The target was a DUF5071 domain-containing protein from Bacillaceae.

Target sequence: MEHLNNFLPKDKFDIEAVEKIKGLSRAEIISLLPKLLEWIQDINWVIAPKIAELLLEYPNEIIPHIRKVFENEDDIWKFWCLDVLVKHLPSVSR

Starting binder: SNKSFEEIRKEAVKEVKRMFDVSDKFLEAAKSALRDLFKAVKAGEHVGFRAFVKKYKGEIAGKLGRPLTSAETAALAKLAHLVTEAVQN

All structures and binding outcomes here were predicted by computation, and none was measured.

## Variant 1

The binder substitutions were M to F at position 19 (helix 1), F to V at 20 (a loop) and F to M at 49 (helix 3). The starting design, the first reference, had no dependable placement on the target, so its contacts were unknown. With these changes, the binder was predicted to underperform the reference. It too lacked a settled position.

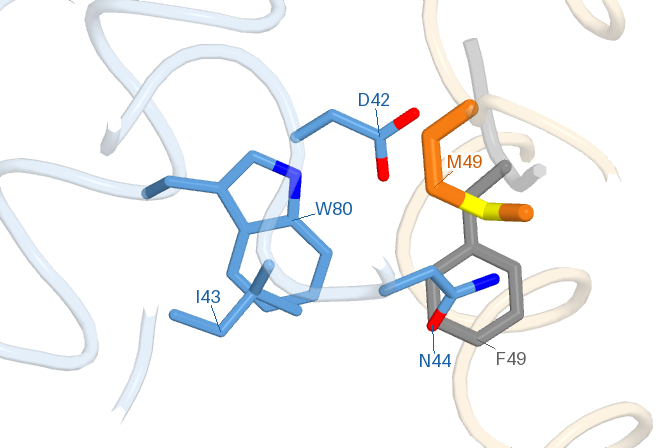
F to M at 49 near target D42, I43, N44 and W80, with the old side chain gray, the new one orange and target residues blue. Throughout, dashed lines are the polar contacts of just the one model drawn; the text counts only contacts that most of the models share.

## Variant 2

F to L at position 49 came with A to Q at 74 and K to W at 78, both in helix 4. Predicted affinity fell relative to the reference. No reliable complex emerged to explain why.

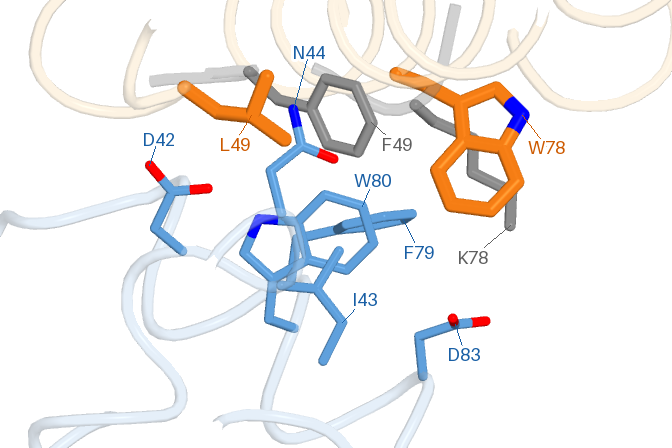
F to L at 49 and K to W at 78, with target D42, I43, N44, F79, W80 and D83.

## Variant 3

This variant combined F to M at position 20, R to I at 50 in helix 3 and A to R at 74. The complex was expected to form less readily, and its geometry stayed uncertain.

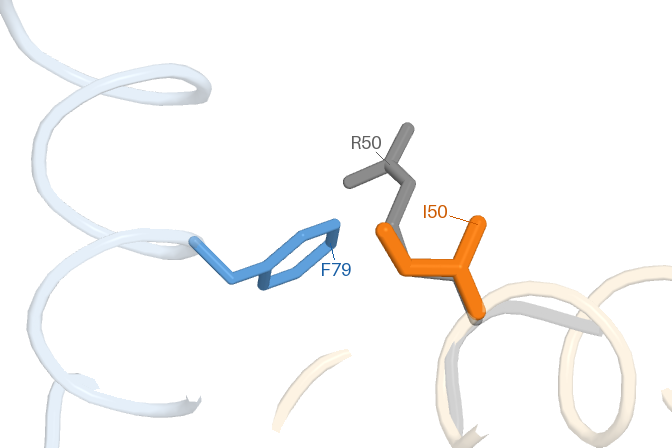
R to I at 50 with target F79, the old binder overlaid on the new pose.

## Variant 4

The only substitution was R to Q at position 50. The binder was predicted to trail the reference, again without a clear docking position. Trading this positive charge for a neutral amide was not sufficient alone.

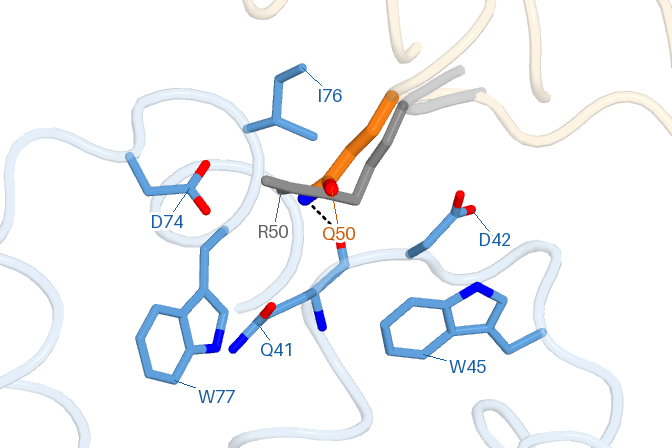
R to Q at 50 with target Q41, D42, W45, D74, I76 and W77.

## Variant 5

F to Y at position 20 was joined by G to D at 48, in the loop before helix 3, and A to K at 74. Computed affinity dropped, and no contacts could be trusted.

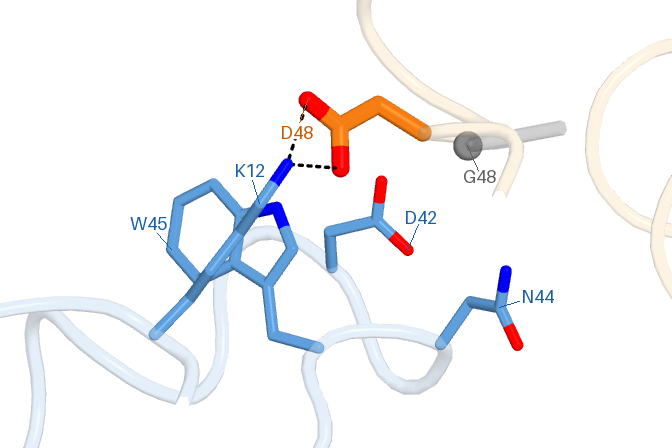
G to D at 48 with target K12, D42, N44 and W45.

## Variant 6

R to Q at position 50 returned, with A to T at 74 and A to G at 77 in helix 4. The modelled complex formed less readily and remained ill defined. Glycine tends to destabilize helices, but its effect was not isolated.

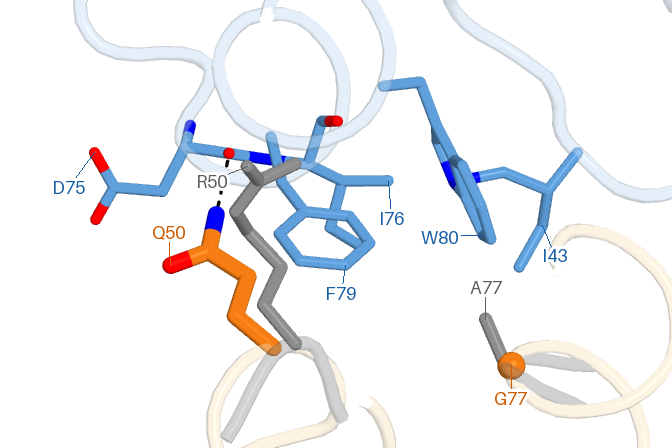
R to Q at 50 and A to G at 77, with target I43, D75, I76, F79 and W80, the old binder overlaid on the new pose.

## Variant 7

The substitutions were V to S at loop position 47, V to L at 53 in helix 3 and A to E at 77. The binder fared worse than the reference in prediction, with no credible interface to show why.

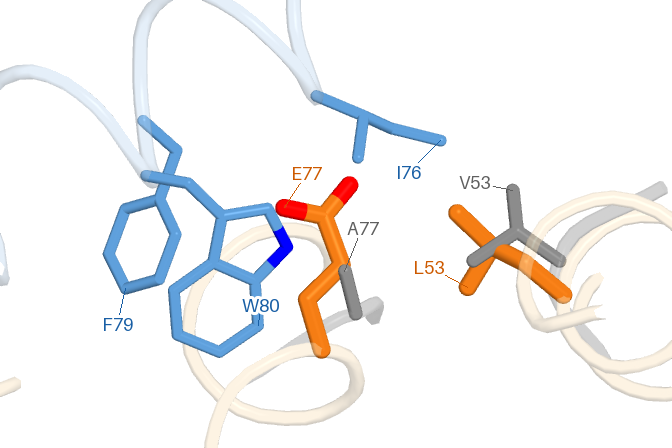
A to E at 77 and V to L at 53, with target I76, F79 and W80.

## Variant 8

G to D at position 48 and R to Q at 50 were combined with H to Q at 81 in helix 4. Predicted affinity rose sharply, and this variant became the reference.

The binder now had a well-defined position. Its D48 formed a salt bridge with target K12, despite lying near the like-charged target D42. Binder Q50 rested against D42 and made a backbone hydrogen bond to it, while binder Q81 lay against target W80. The first two substitutions had each appeared in weaker variants, so the gain probably depended on their pairing, on Q81, or on both.

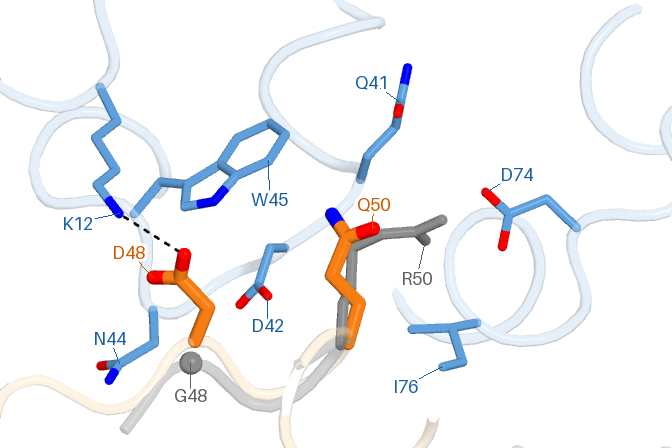
R to Q at 50 and G to D at 48, with target K12, Q41, D42, N44, W45, D74 and I76.

## Variant 9

The substitutions were M to K at position 19, Q to H at 50 and A to P at 74. Binder M19 and A74 had both touched target F79, and Q50 had engaged target D42. The complex was predicted to form less readily.

Binder H50 kept the D42 contacts and reached target I76, and P74 touched target D75 and F79. However, K19 left F79 and sat near target K87, a likely repulsion. Binder S70 lost its hydrogen bond to target D75, and binder A77 lost contact with target W80, perhaps because proline disturbed helix 4.

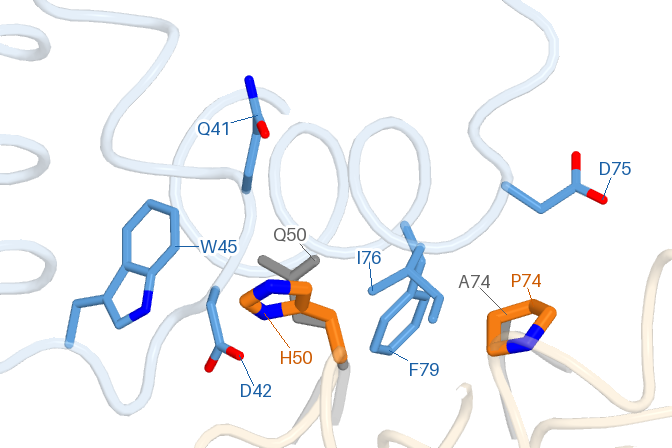
Q to H at 50 and A to P at 74, with target Q41, D42, W45, D75, I76 and F79.

## Variant 10

F to Y at position 20 accompanied T to I at 73 and A to I at 77. Binder F20 had leaned on target F79, T73 on target D75 and I76, and A77 on target I76 and W80. The variant was predicted to underperform the reference by a wide margin and lost its defined placement. Isoleucine may have been too bulky where helix 4 approached the target closely, though the added hydroxyl at 20 could also have mattered.

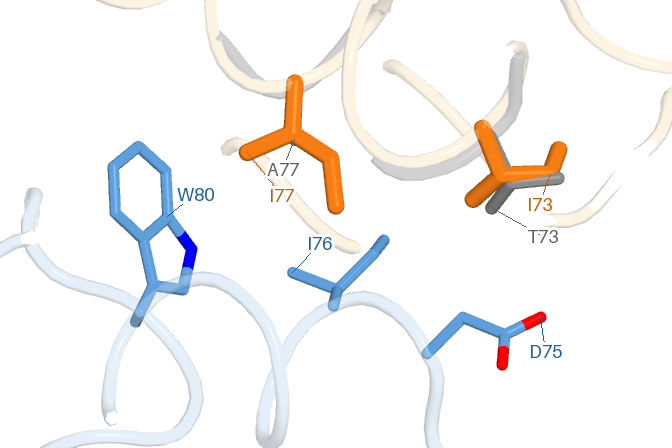
T to I at 73 and A to I at 77, with target D75, I76 and W80, overlaid on the reference pose.

## Variant 11

The single substitution was D to N at position 36, in helix 2, where the aspartate had no lasting target contact. Computed affinity rose, making this the reference. N36 also stayed clear of the target, so contacts did not explain the gain. Removing a negative charge may have suited the acidic target site or the binder's own fold.

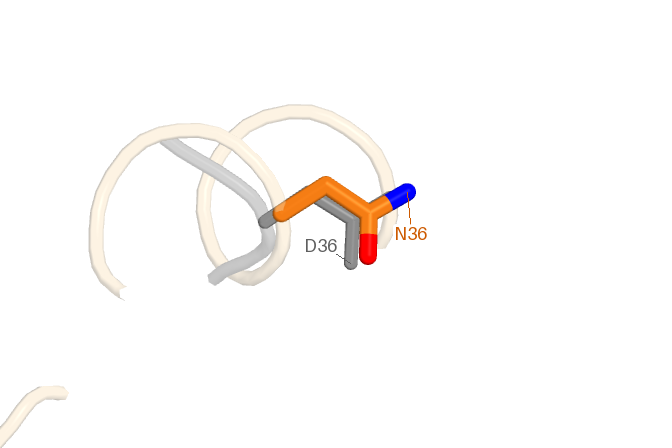
D to N at 36, with no target residue close enough to draw.

## Variant 12

This variant carried F to L at position 49, Q to D at 50 and K to R at 78. Binder F49 had nestled against target I43, N44 and W80, and like Q50 had made a backbone hydrogen bond to target D42. Binder K78 had touched target F79 and formed a salt bridge with target D83.

The complex was expected to form far less readily, and no dependable arrangement remained. Leucine probably filled the aromatic ring's space poorly, and aspartate at 50 would have faced the negative D42. Arginine preserved the charge at 78, but could not be judged separately.

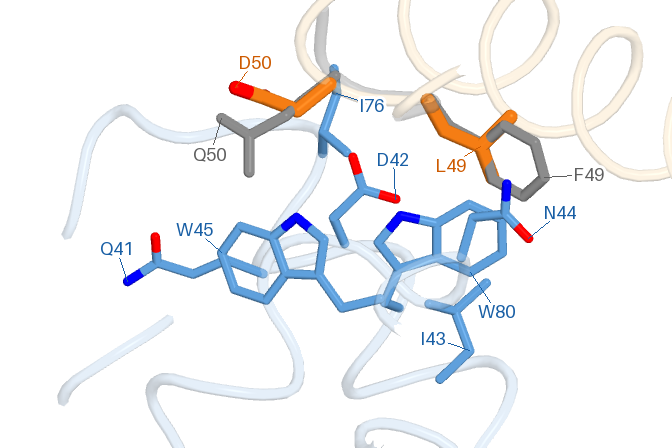
F to L at 49 and Q to D at 50, with target Q41, D42, I43, N44, W45, I76 and W80, overlaid on the reference pose.

## Variant 13

D to G at position 48 and Q to R at 50 restored the starting residues, alongside N to Q at 89. Binder D48 had paired with target K12, and had touched and hydrogen-bonded to target W45. Q50 had engaged target D42, while N89 had no steady contact. The binder was predicted to fall far short of the reference.

It still docked, with Q81 retained. Binder R50 kept the D42 contacts, reached target Q41 and I76, and formed a salt bridge with target D74, but G48 only grazed target D42 and N44. Losing the aspartate's interactions plausibly outweighed anything arginine added.

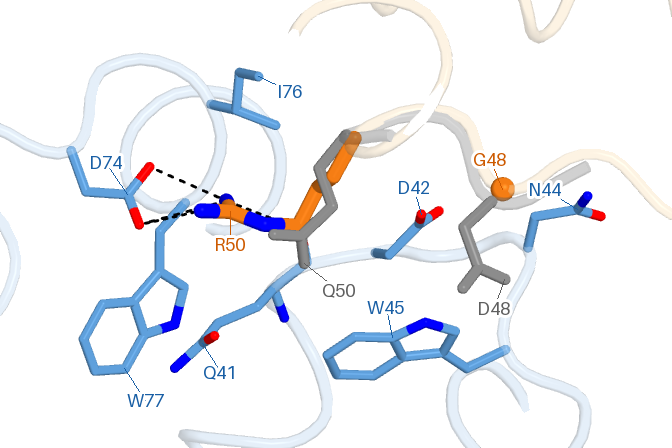
Q to R at 50 and D to G at 48, with target Q41, D42, N44, W45, D74, I76 and W77.

## Variant 14

The substitutions were M to K at position 19, S to D at 70 and Q to N at 81. Binder M19 had touched target F79, S70 had hydrogen-bonded to target D75, and Q81 had rested on target W80. Predicted affinity fell steeply, and the placement became unreliable. Aspartate at 70 probably repelled D75, lysine again replaced a hydrophobic contact, and the shorter asparagine may have missed W80.

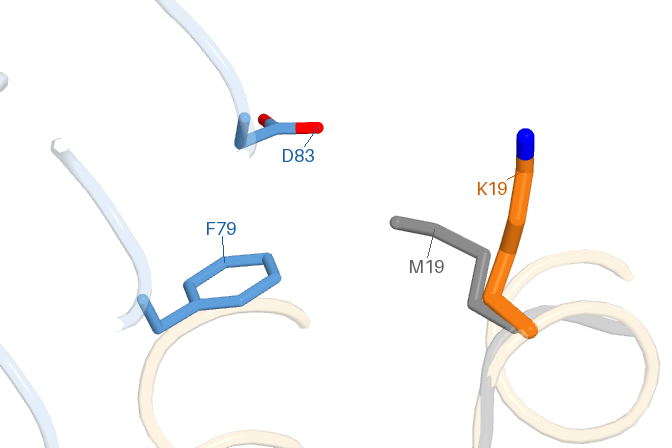
M to K at 19 with target F79 and D83, overlaid on the reference pose.

## Variant 15

V to D at position 47 came with K to N at 78 and Q to E at 81. Binder V47 had made a backbone hydrogen bond to target N44, K78 had engaged target F79 and D83, and Q81 had touched target W80. The modelled complex formed much less readily, with no settled geometry. Removing the salt-bridging lysine while adding acids near an already acidic surface was a likely cause.

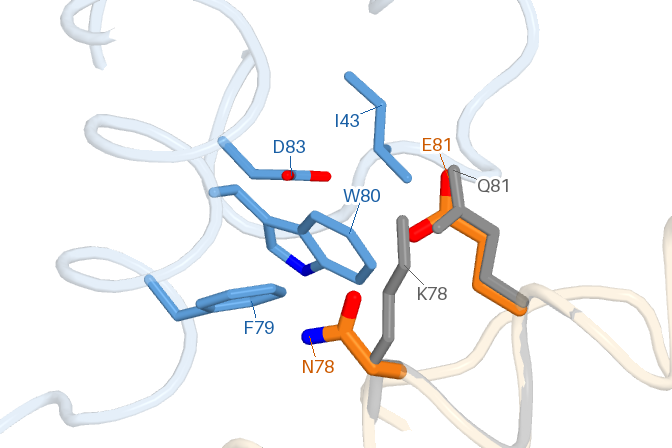
Q to E at 81 and K to N at 78, with target I43, F79, W80 and D83, overlaid on the reference pose.

## Variant 16

The substitutions were K to E at position 10 (helix 1), A to E at 51 (helix 3) and E to D at 72 (helix 4). Only binder A51 had touched the target, brushing D42. The binder was predicted to outperform the reference, and the changes were kept.

None of the new residues made steady target contact. Binder Q50, however, gained contact with target Q41 and I76 and a hydrogen bond to target D74, while binder D48 lost its hydrogen bond to target W45. A small shift in seating may have helped, but no single substitution could be credited.

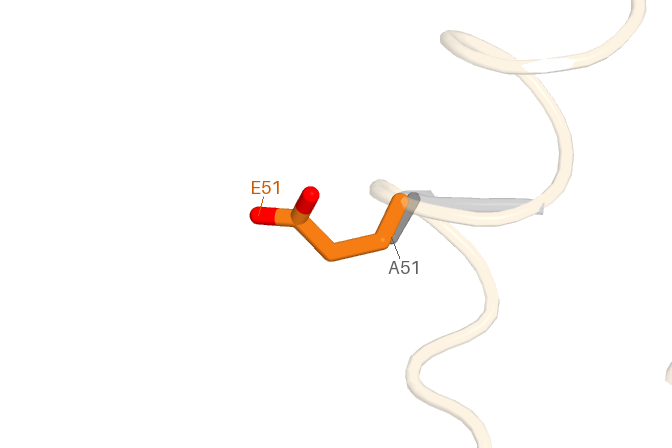
A to E at 51, with no target residue close enough to draw.

## Design guidance

Variant 16, which carried forward the substitutions of variants 8 and 11, was the best overall and was predicted to bind far better than the start.

Final binder: SNKSFEEIREEAVKEVKRMFDVSDKFLEAAKSALRNLFKAVKAGEHVDFQEFVKKYKGEIAGKLGRPLTSADTAALAKLAQLVTEAVQN

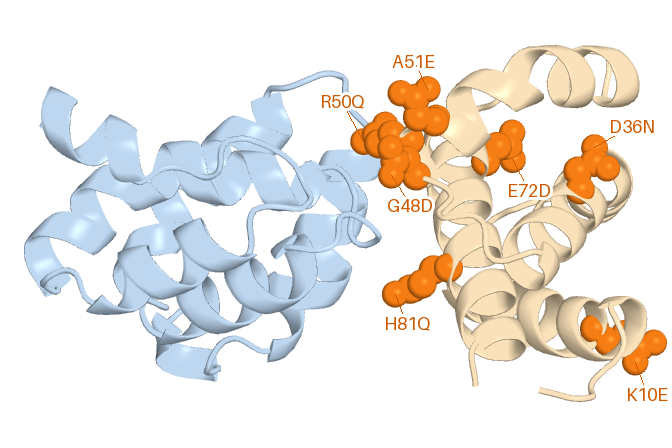
The final complex, with the target pale blue, the binder pale orange and side chains differing from the start as orange spheres.

The predictions favored a binder gripping two neighboring regions. At the target's Q41 to N44 loop, binder H46, V47, F49 and Q50 supplied hydrogen bonds involving the backbone. This region appeared to suit an acid at 48 for target K12, an aromatic ring at 49 against target I43 and W80, and a neutral amide at 50 reaching target Q41 and D74.

Along the target helix from D75 to D83, the favored design had hydrophobic M19 and F20 against target F79, V53 against target I76, and compact residues at binder positions 73, 74 and 77. A hydroxyl at 70 served target D75, lysine at 78 paired with target D83, and glutamine at 81 covered target W80.

The predictions argued against lysine at 19, acids at 47, 50, 70 or 81, proline at 74 and added bulk at 73 or 77. Acidic residues were tolerated away from the interface, at 10 and 51. Most of these preferences came from grouped substitutions, so each remained an inference.